A nanobody against a DUF2325 domain-containing protein from Flexistipes

The starting design is a 126-residue nanobody that meets its target, a DUF2325 domain-containing protein from Flexistipes, with all three CDR loops and a little of its framework. Every structure and binding change here comes from a prediction model's assessment of the interface, not from measurement. Numbering is sequential along each chain and follows no antibody scheme.

Target sequence: MNVYILGGLKRLEKEYKKVGRKHGCKTRVLNTHCTNCNKCLKDSDAVIFMVDNASHKMVQSAKQTCKKNNIPMIFTDKASVNSLDSLISCMASRKNNPAACSI

Starting nanobody: QVQLVESGGGLVQAGGSLRLSCAASGNIDNILSEGWYRQTPGSQRELVATITTAPKNAAGNTNYVDSVKGRFTISGDNAKNTVYLQMSSLKPEDTAVYYCNLLRYNASSGGLYDYWGQGTQVTVSS

A model of the two together, with the target as the first chain:
Amino acid sequence: MNVYILGGLKRLEKEYKKVGRKHGCKTRVLNTHCTNCNKCLKDSDAVIFMVDNASHKMVQSAKQTCKKNNIPMIFTDKASVNSLDSLISCMASRKNNPAACSI
Amino acid sequence: QVQLVESGGGLVQAGGSLRLSCAASGNIDNILSEGWYRQTPGSQRELVATITTAPKNAAGNTNYVDSVKGRFTISGDNAKNTVYLQMSSLKPEDTAVYYCNLLRYNASSGGLYDYWGQGTQVTVSS
């Protein structure tokens, strides 16, 4: 599963990728400046928008690309590793127990 | 707030088929997964089938309890904000109240929230 993170904190990029690998996801982080985002996003299975840490122009361009290509979009005001861990875990699979993802 | 409305339950003979529908409305952005659970009196709610937001194809993002594999199929219609459970080759053991579930991510709190429908009765007679 290819998950793209748009925005986020540059100092946490390694940690974001570790969380992705933990859940069997190939993770790519697109920070504040992205050229050719449209080509990158077309191959993604989902995009996580860390909106407080991304430019408005970048967010709007990526939203348009995701809509055009029917790519799932998740928006978050959070940029923490723990928040991302919860998100990716539930995007990758849902466990038999509903409480496993509802914390 | 999210509202889930199930339909399509009822009484059916063993070997028959039913299609359950769950329409979602309200704050339906940031959905991480949707699914169907079932419950009999005196038991805990059991996962039947789930579908997650990623990947793009249903085979990569679906999960089934072993007892329904090959008989039940979960699918979604994004244009209608509706998820379906196609049930085939029904058995008396499938008799239960079926609940639709939606897992949503709250962008501001970072919390994960389950939403449930009211339930729909499925009764399979021998």
């Amino acid at each position: 599963m290819n998950v793209y993170i748009l925005g986020g904190l540059k100092r946490l990029e390694k940690e974001y990728k570790k969380v992705g690998r933990k859940h069997g996801c190939k993770t790519r982080v697109l920070n504040t400046h992205c050229t050719n985002c449209n080509k990158c996003l077309k191959d993604s299975d989902a995009v996580i928008f860390m909106v407080d840490n991304a430019s408005h122009k970048m967010v709007q361009s990526a939203k348009q690309t995701c809509k055009k290509n029917n790519i799932p979009m998740i928006f978050t005001d959070k940029a923490s590793v723990n928040s991302l861990d919860s998100l990716i875990s539930c995007m990758a699979s849902r466990k038999n127990n509903p409480a496993a993802c509802s914390i | 707030q999210v509202q889930l409305v199930e339909s399509g339950g009822g009484l059916v003979q063993a070997g028959g088929s039913l299609r359950l529908s769950c329409a979602a409305s309200g704050n339906i952005d940031n959905i991480l997964s949707e699914g169907w659970y079932r419950q009999t009196p005196g038991s805990q709610r059991e996962l039947v089938a789930t579908i997650t937001t990623a990947p793009k194809n249903a085979a990569g993002n679906t999960n089934y309890v072993d007892s329904v594999k090959g008989r039940f199929t979960i699918s979604g219609d994004n244009a209608k904000n509706t998820v379906y459970l196609q049930m085939s080759s029904l058995k008396p053991e499938d008799t239960a109240v079926y609940y639709c579930n939606l897992l949503r991510y709250n962008a501001s709190s970072g919390g994960l929230y389950d939403y449930w429908g009211q339930g729909t009765q499925v009764t399979v007679s021998s």

In CDR1, Asn30 and Leu32 rest against the target strand around Ile74, while Ser33 hydrogen-bonds to target Arg94. CDR2 reaches toward target Met1, Asp45 and Pro72. CDR3 runs from target Thr76 and Asp77 to the helix bearing Leu87, Cys90 and Arg94. Each variant is built on, and compared with, the best design so far, called the parent. Substitutions are always in the nanobody.

As a result of Leu103Asp, predicted affinity falls sharply. The CDR3 leucine lies against target Cys90, Arg94 and Cys101, and with aspartate the model cannot place the nanobody reliably. Despite the nearby arginine, this site probably needs nonpolar bulk more than a negative charge. The parent stays.

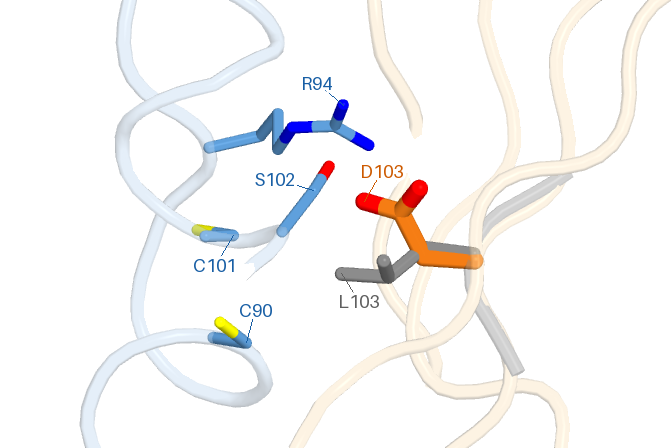
Leu103Asp laid onto the parent's pose near target Cys90, Arg94 and Cys101, with the old side chain gray, the new one orange and target residues blue. These views use one predicted model apiece and draw its polar contacts as dashes; a bond that most other predictions lack is treated as absent in the text.

With Leu32Tyr present, the nanobody's hold is expected to loosen greatly. The CDR1 leucine touches target Ile74 and Leu87, whereas the tyrosine variant has no dependable binding mode. A long, rigid phenol may not fit this hydrophobic spot, and leucine is kept.

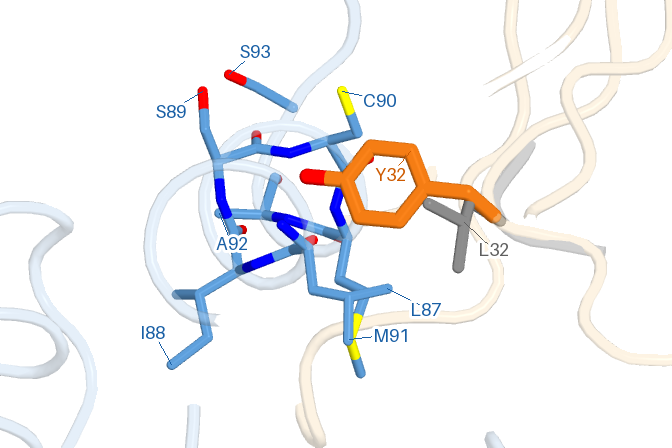
Leu32Tyr overlaid on the parent's pose, beside target Leu87, Cys90 and Met91.

For Ala54Ile + Ala107Gly, the predicted direction of binding is upward. In CDR2, Ala54 touches only target Met1, while isoleucine reaches a nonpolar patch of Ala46, Pro72, Ile74 and Met91. In CDR3, Gly107 retains the backbone hydrogen bond with target Asp77 and trades alanine's contact with Thr76 for a backbone hydrogen bond to it. Either substitution could be responsible, and both enter the parent.

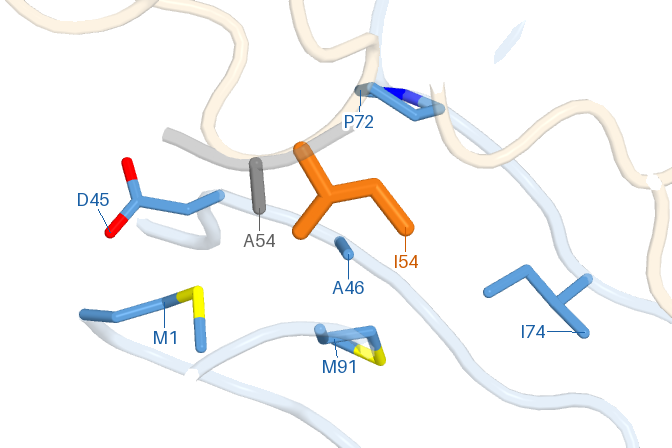
Ala54Ile with target Met1, Ala46, Pro72, Ile74 and Met91.

Lys56Tyr + Gly107Arg + Leu112Gln is computed to be highly unfavorable for binding. In the parent, Lys56 touches target Pro72, Gly107 bonds to Thr76 and Asp77, and Leu112 meets Cys90. The variant yields no trustworthy complex and is dropped. Arginine may crowd the close backbone approach, or glutamine may be too polar beside the cysteine, but the three effects cannot be separated.

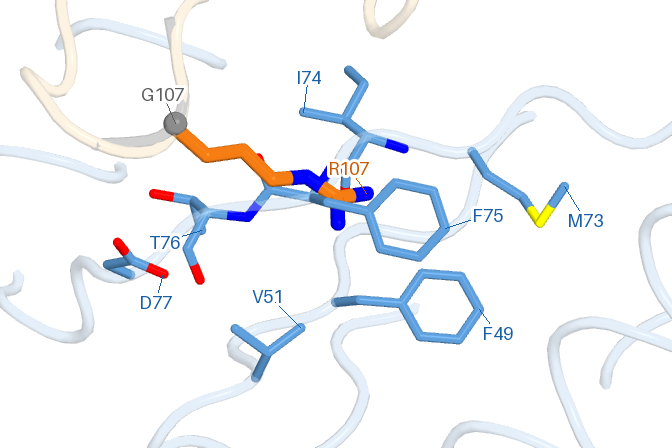
Gly107Arg laid onto the parent's pose, near target Phe75, Thr76 and Asp77.

The Leu112Phe variant is predicted to bind more strongly than the parent. This CDR3 leucine reaches only target Cys90, but the ring spreads across Ser86, Leu87 and Cys90. Covering more of the helix seems to outweigh the loss of a hydrogen bond from nanobody Tyr105 to target Ser83. Phe112 is carried forward.

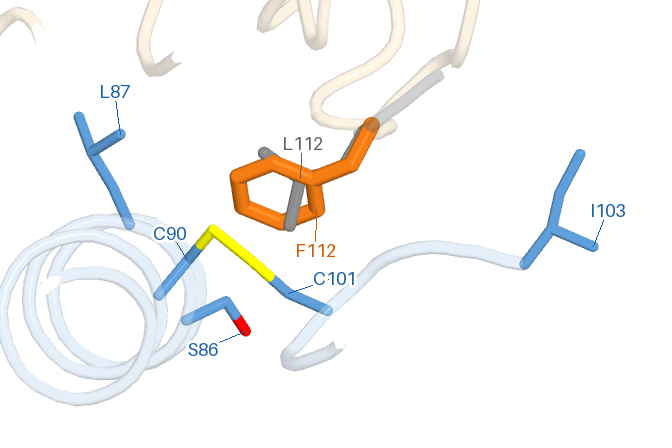
Leu112Phe beside target Ser86, Leu87 and Cys90.

Following Asn30Tyr + Ser33Glu + Gly110Gln, modelled affinity drops steeply. The parent's Asn30 lies on target Ile74 and Phe75 and hydrogen-bonds to the Phe75 backbone, Ser33 bonds to Arg94, and Gly110 only grazes Lys78. With all three enlarged, no convincing arrangement emerges. Disruption of the short CDR1 hydrogen bonds is a plausible but unproven cause, and none of the three is kept.

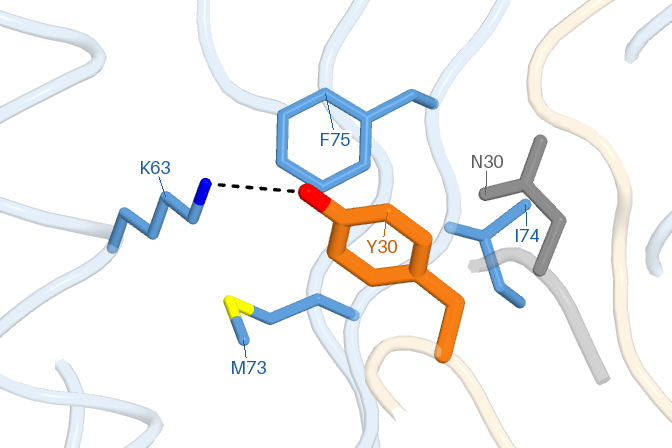
Asn30Tyr with target Lys63, Met73, Ile74 and Phe75.

Provided Gly107Ile is present, the expected hold is much looser. Isoleucine touches target Phe75 and Thr76 and preserves the backbone bond with Asp77, but the bond to Thr76 disappears. Nanobody Ser108 also loses its hydrogen bond to target Asp77, and Tyr105 leaves target Ile74. A branched side chain probably displaces a loop that has room for alanine or glycine, so Gly107 remains.

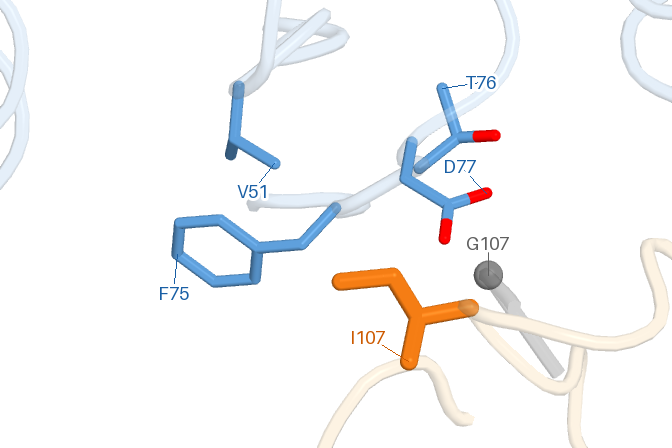
Gly107Ile near target Val51, Phe75, Thr76 and Asp77.

For Ser108Arg, predicted binding moves in neither direction. The CDR3 serine hydrogen-bonds to target Asp77 and, through its backbone, to Lys78, while arginine merely brushes both. Nanobody Lys56 gains a bond to the target Asn70 backbone. The serine's bonds appear dispensable, but the parent is unchanged.

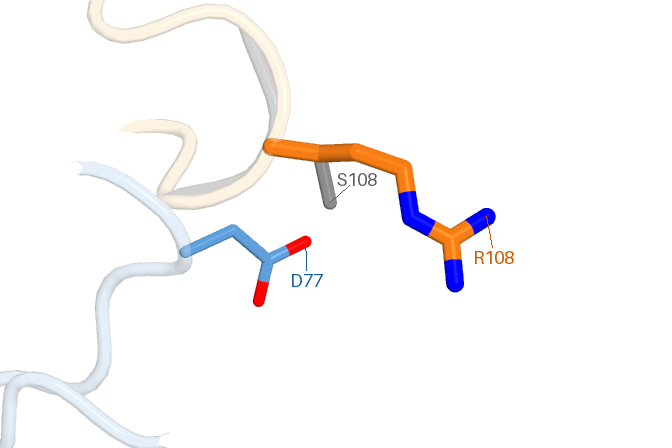
Ser108Arg next to target Asp77.

Pro55Val + Phe112Leu is unfavorable for predicted binding. Valine in CDR2 only skims target Met1 and Asp45, which proline rests against, and Leu112 gives up target Ser86 and Leu87. Nanobody Lys56 gains contact with target Asp45, but Ile54 loses Ala46 and Pro72. The decline fits the earlier benefit of Phe112, although valine may contribute. The variant is set aside.

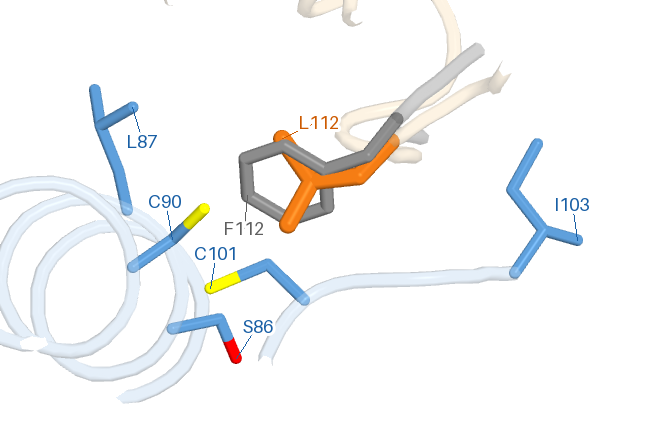
Phe112Leu with target Ser86, Leu87 and Cys90.

The Asp29Ile + Pro55Phe + Leu103Phe variant is modelled as binding more tightly than the parent. Neither residue at CDR1 position 29 has a lasting target contact. Phe55 keeps proline's contacts with target Met1 and Asp45 and adds Ala46, Met91 and Lys95. Leu103, which in this parent touches only target Arg94, gives way to a ring that also covers Cys90 and Cys101. Nearby, Ile54 shifts from target Ala46 and Pro72 toward Arg94, and Lys56 forms a backbone bond with target Asp45. Broader aromatic coverage is a likely explanation, though no substitution is isolated. All three join the parent.

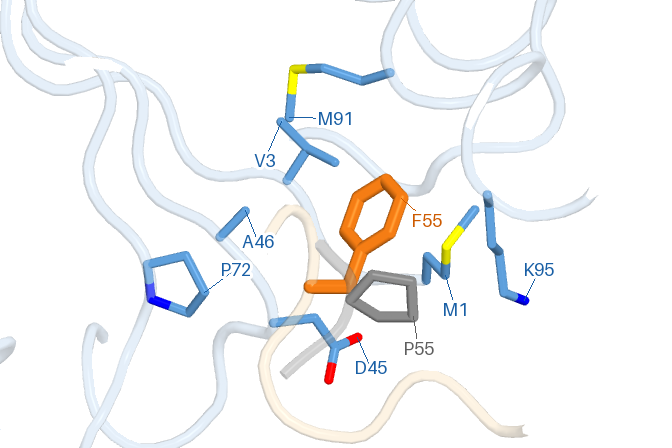
Pro55Phe among target Met1, Asp45, Ala46, Met91 and Lys95.

After Ser33Gln + Thr52Leu + Ser108Arg, predicted affinity holds about level. Gln33 retains the hydrogen bond to target Arg94 and adds one to the Pro98 backbone. In CDR2, Leu52 lies along target Arg94 and Lys95, where threonine scarcely reaches Arg94. However, Ile54 loses target Arg94, and position 108 loses its bond to target Asp77. Gains and losses may cancel, and the parent stands.

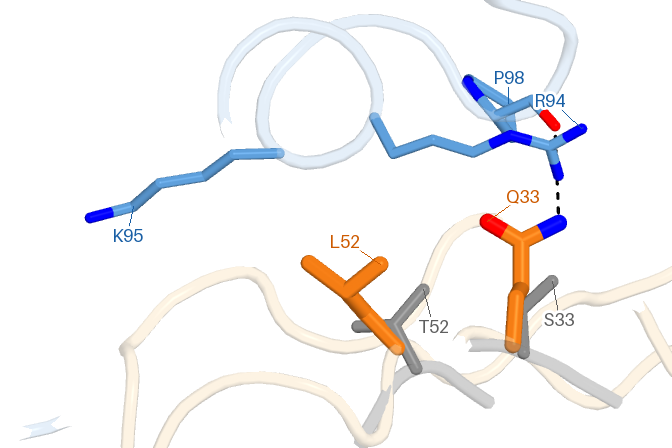
Ser33Gln and Thr52Leu with target Arg94, Lys95 and Pro98.

With only Thr52Leu + Ser108Arg, the hold is expected to stay much the same. Leu52 again meets target Arg94 and Lys95, as nanobody Ile54 and Phe55 respectively lose those contacts. Arg108 keeps just the backbone bond to target Lys78. The similar result without Gln33 suggests that its extra contacts add little. Neither substitution is retained.

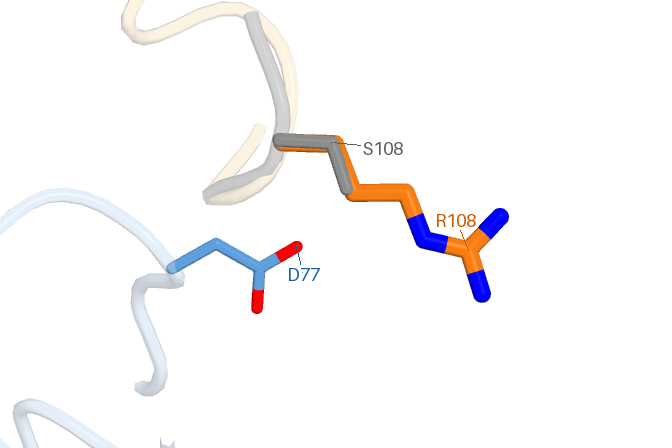
Ser108Arg beside target Asp77.

For Phe112Ile, computed binding heads downward. Like leucine, isoleucine touches target Cys90 but misses Ser86 and Leu87, and nanobody Phe103 also loses target Cys90. Hydrophobicity alone seems insufficient here without the ring's reach. Phenylalanine stays.

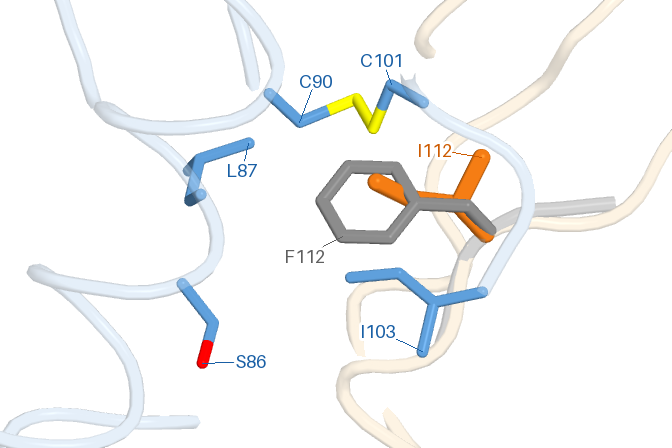
Phe112Ile near target Ser86, Leu87 and Cys90.

Lys56Arg is predicted to be roughly neutral for binding. Both CDR2 residues keep the backbone bond with target Asp45 and a hydrogen bond to the Asn69 backbone. Arginine adds one to the target Lys42 backbone and exchanges contact with Asn70 for Ile71. Either long, basic side chain appears to suit these loops, and lysine remains.

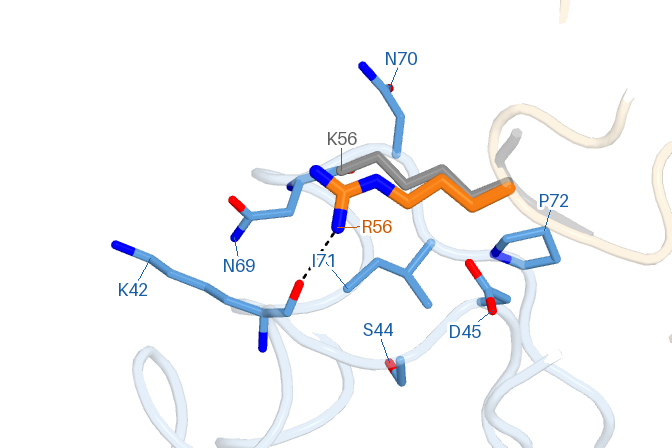
Lys56Arg with target Lys42, Asp45, Asn69, Asn70 and Ile71.

The Thr52Asp + Ser108Gly + Phe112Trp variant is expected to bind more weakly than the parent. Asp52 makes no persistent contact despite the nearby target Arg94, and Gly108 cannot supply serine's bond to target Asp77. Trp112 covers target Leu87, Cys90 and Met91 but leaves Ser86, while nanobody Phe55 loses target Asp45. The larger ring may shift the fit, but any of the three could be at fault, and none is adopted.

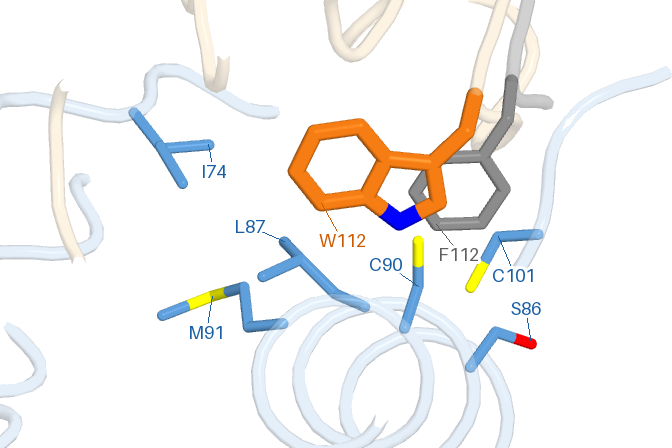
Phe112Trp with target Ser86, Leu87, Cys90 and Met91.

As a result of Thr52Leu alone, modelled affinity is essentially unchanged. Leucine gains contact with target Arg94 and Lys95, while Ile54 loses the former and Phe55 the latter. It seems to take over surface its neighbors already cover, and threonine is kept.

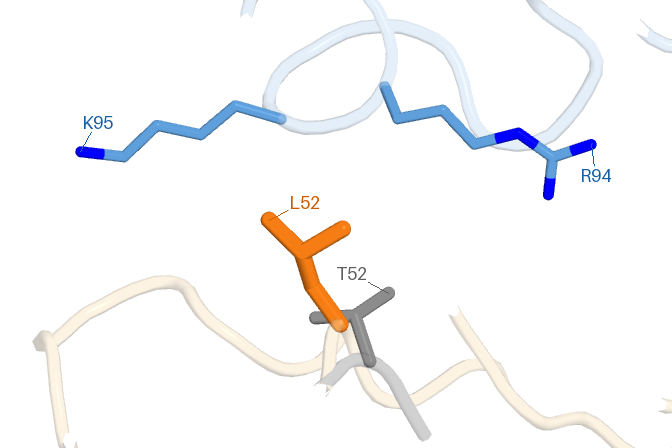
Thr52Leu beside target Arg94 and Lys95.

With Lys56Arg + Ser108Arg present, the predicted hold stays about the same. Arg56 bonds to the backbone of target Lys42 and Ser44 instead of Asn69, and retains the backbone bond with Asp45. Arg108 replaces serine's hydrogen bond to target Asp77 with a salt bridge. The contacts do not explain why this brings no gain, and the parent stays.

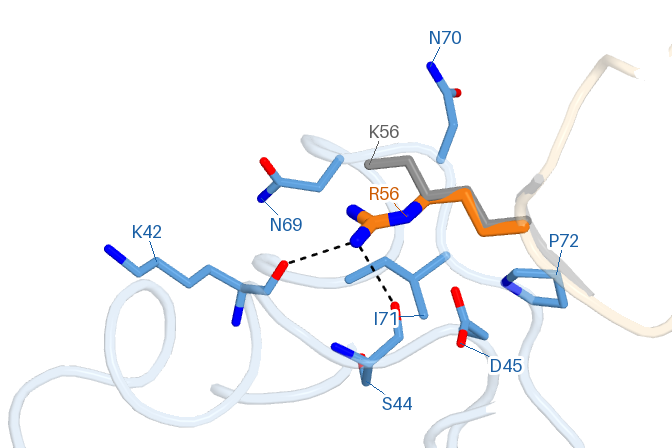
Lys56Arg among target Lys42, Ser44, Asp45, Asn70 and Ile71.

The best design overall is Asp29Ile + Ala54Ile + Pro55Phe + Leu103Phe + Ala107Gly + Leu112Phe. It is predicted to bind far better than the starting nanobody, with a confidently modelled interface.

Final nanobody: QVQLVESGGGLVQAGGSLRLSCAASGNIINILSEGWYRQTPGSQRELVATITTIFKNAAGNTNYVDSVKGRFTISGDNAKNTVYLQMSSLKPEDTAVYYCNLFRYNGSSGGFYDYWGQGTQVTVSS

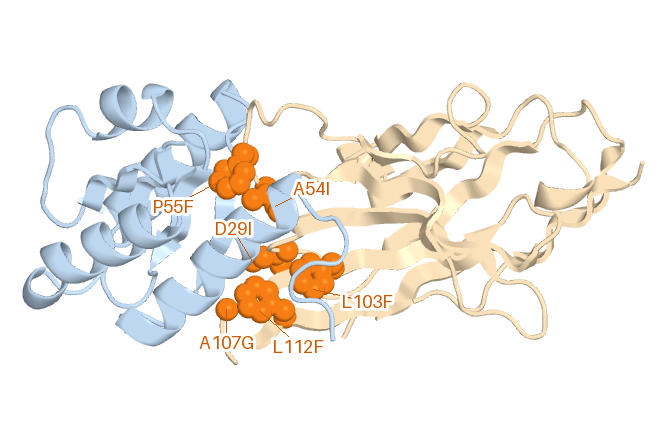
The whole final complex, with the target pale blue, the nanobody pale orange and side chains that differ from the start as orange spheres.

The predictions favor broad nonpolar coverage of the target helix from Ser86 to Lys95. The clearest case is nanobody Phe112 over target Ser86, Leu87 and Cys90, where leucine and isoleucine both fall short. Phe103 against target Cys90, Arg94 and Cys101, and Ile54 and Phe55 around target Met91, fit the same picture, though each arrives with other substitutions. Along target Ile74 to Asp77, the favored design keeps Asn30 and Tyr105 as hydrogen-bonding partners and a very small residue at 107, while Ser33 bonds to target Arg94.

The predictions argue against aspartate at nanobody position 103, tyrosine at 32 and bulk at 107. Leucine at 52 and arginine at 56 or 108 are tolerated without a predicted gain, even when they add contacts or a salt bridge.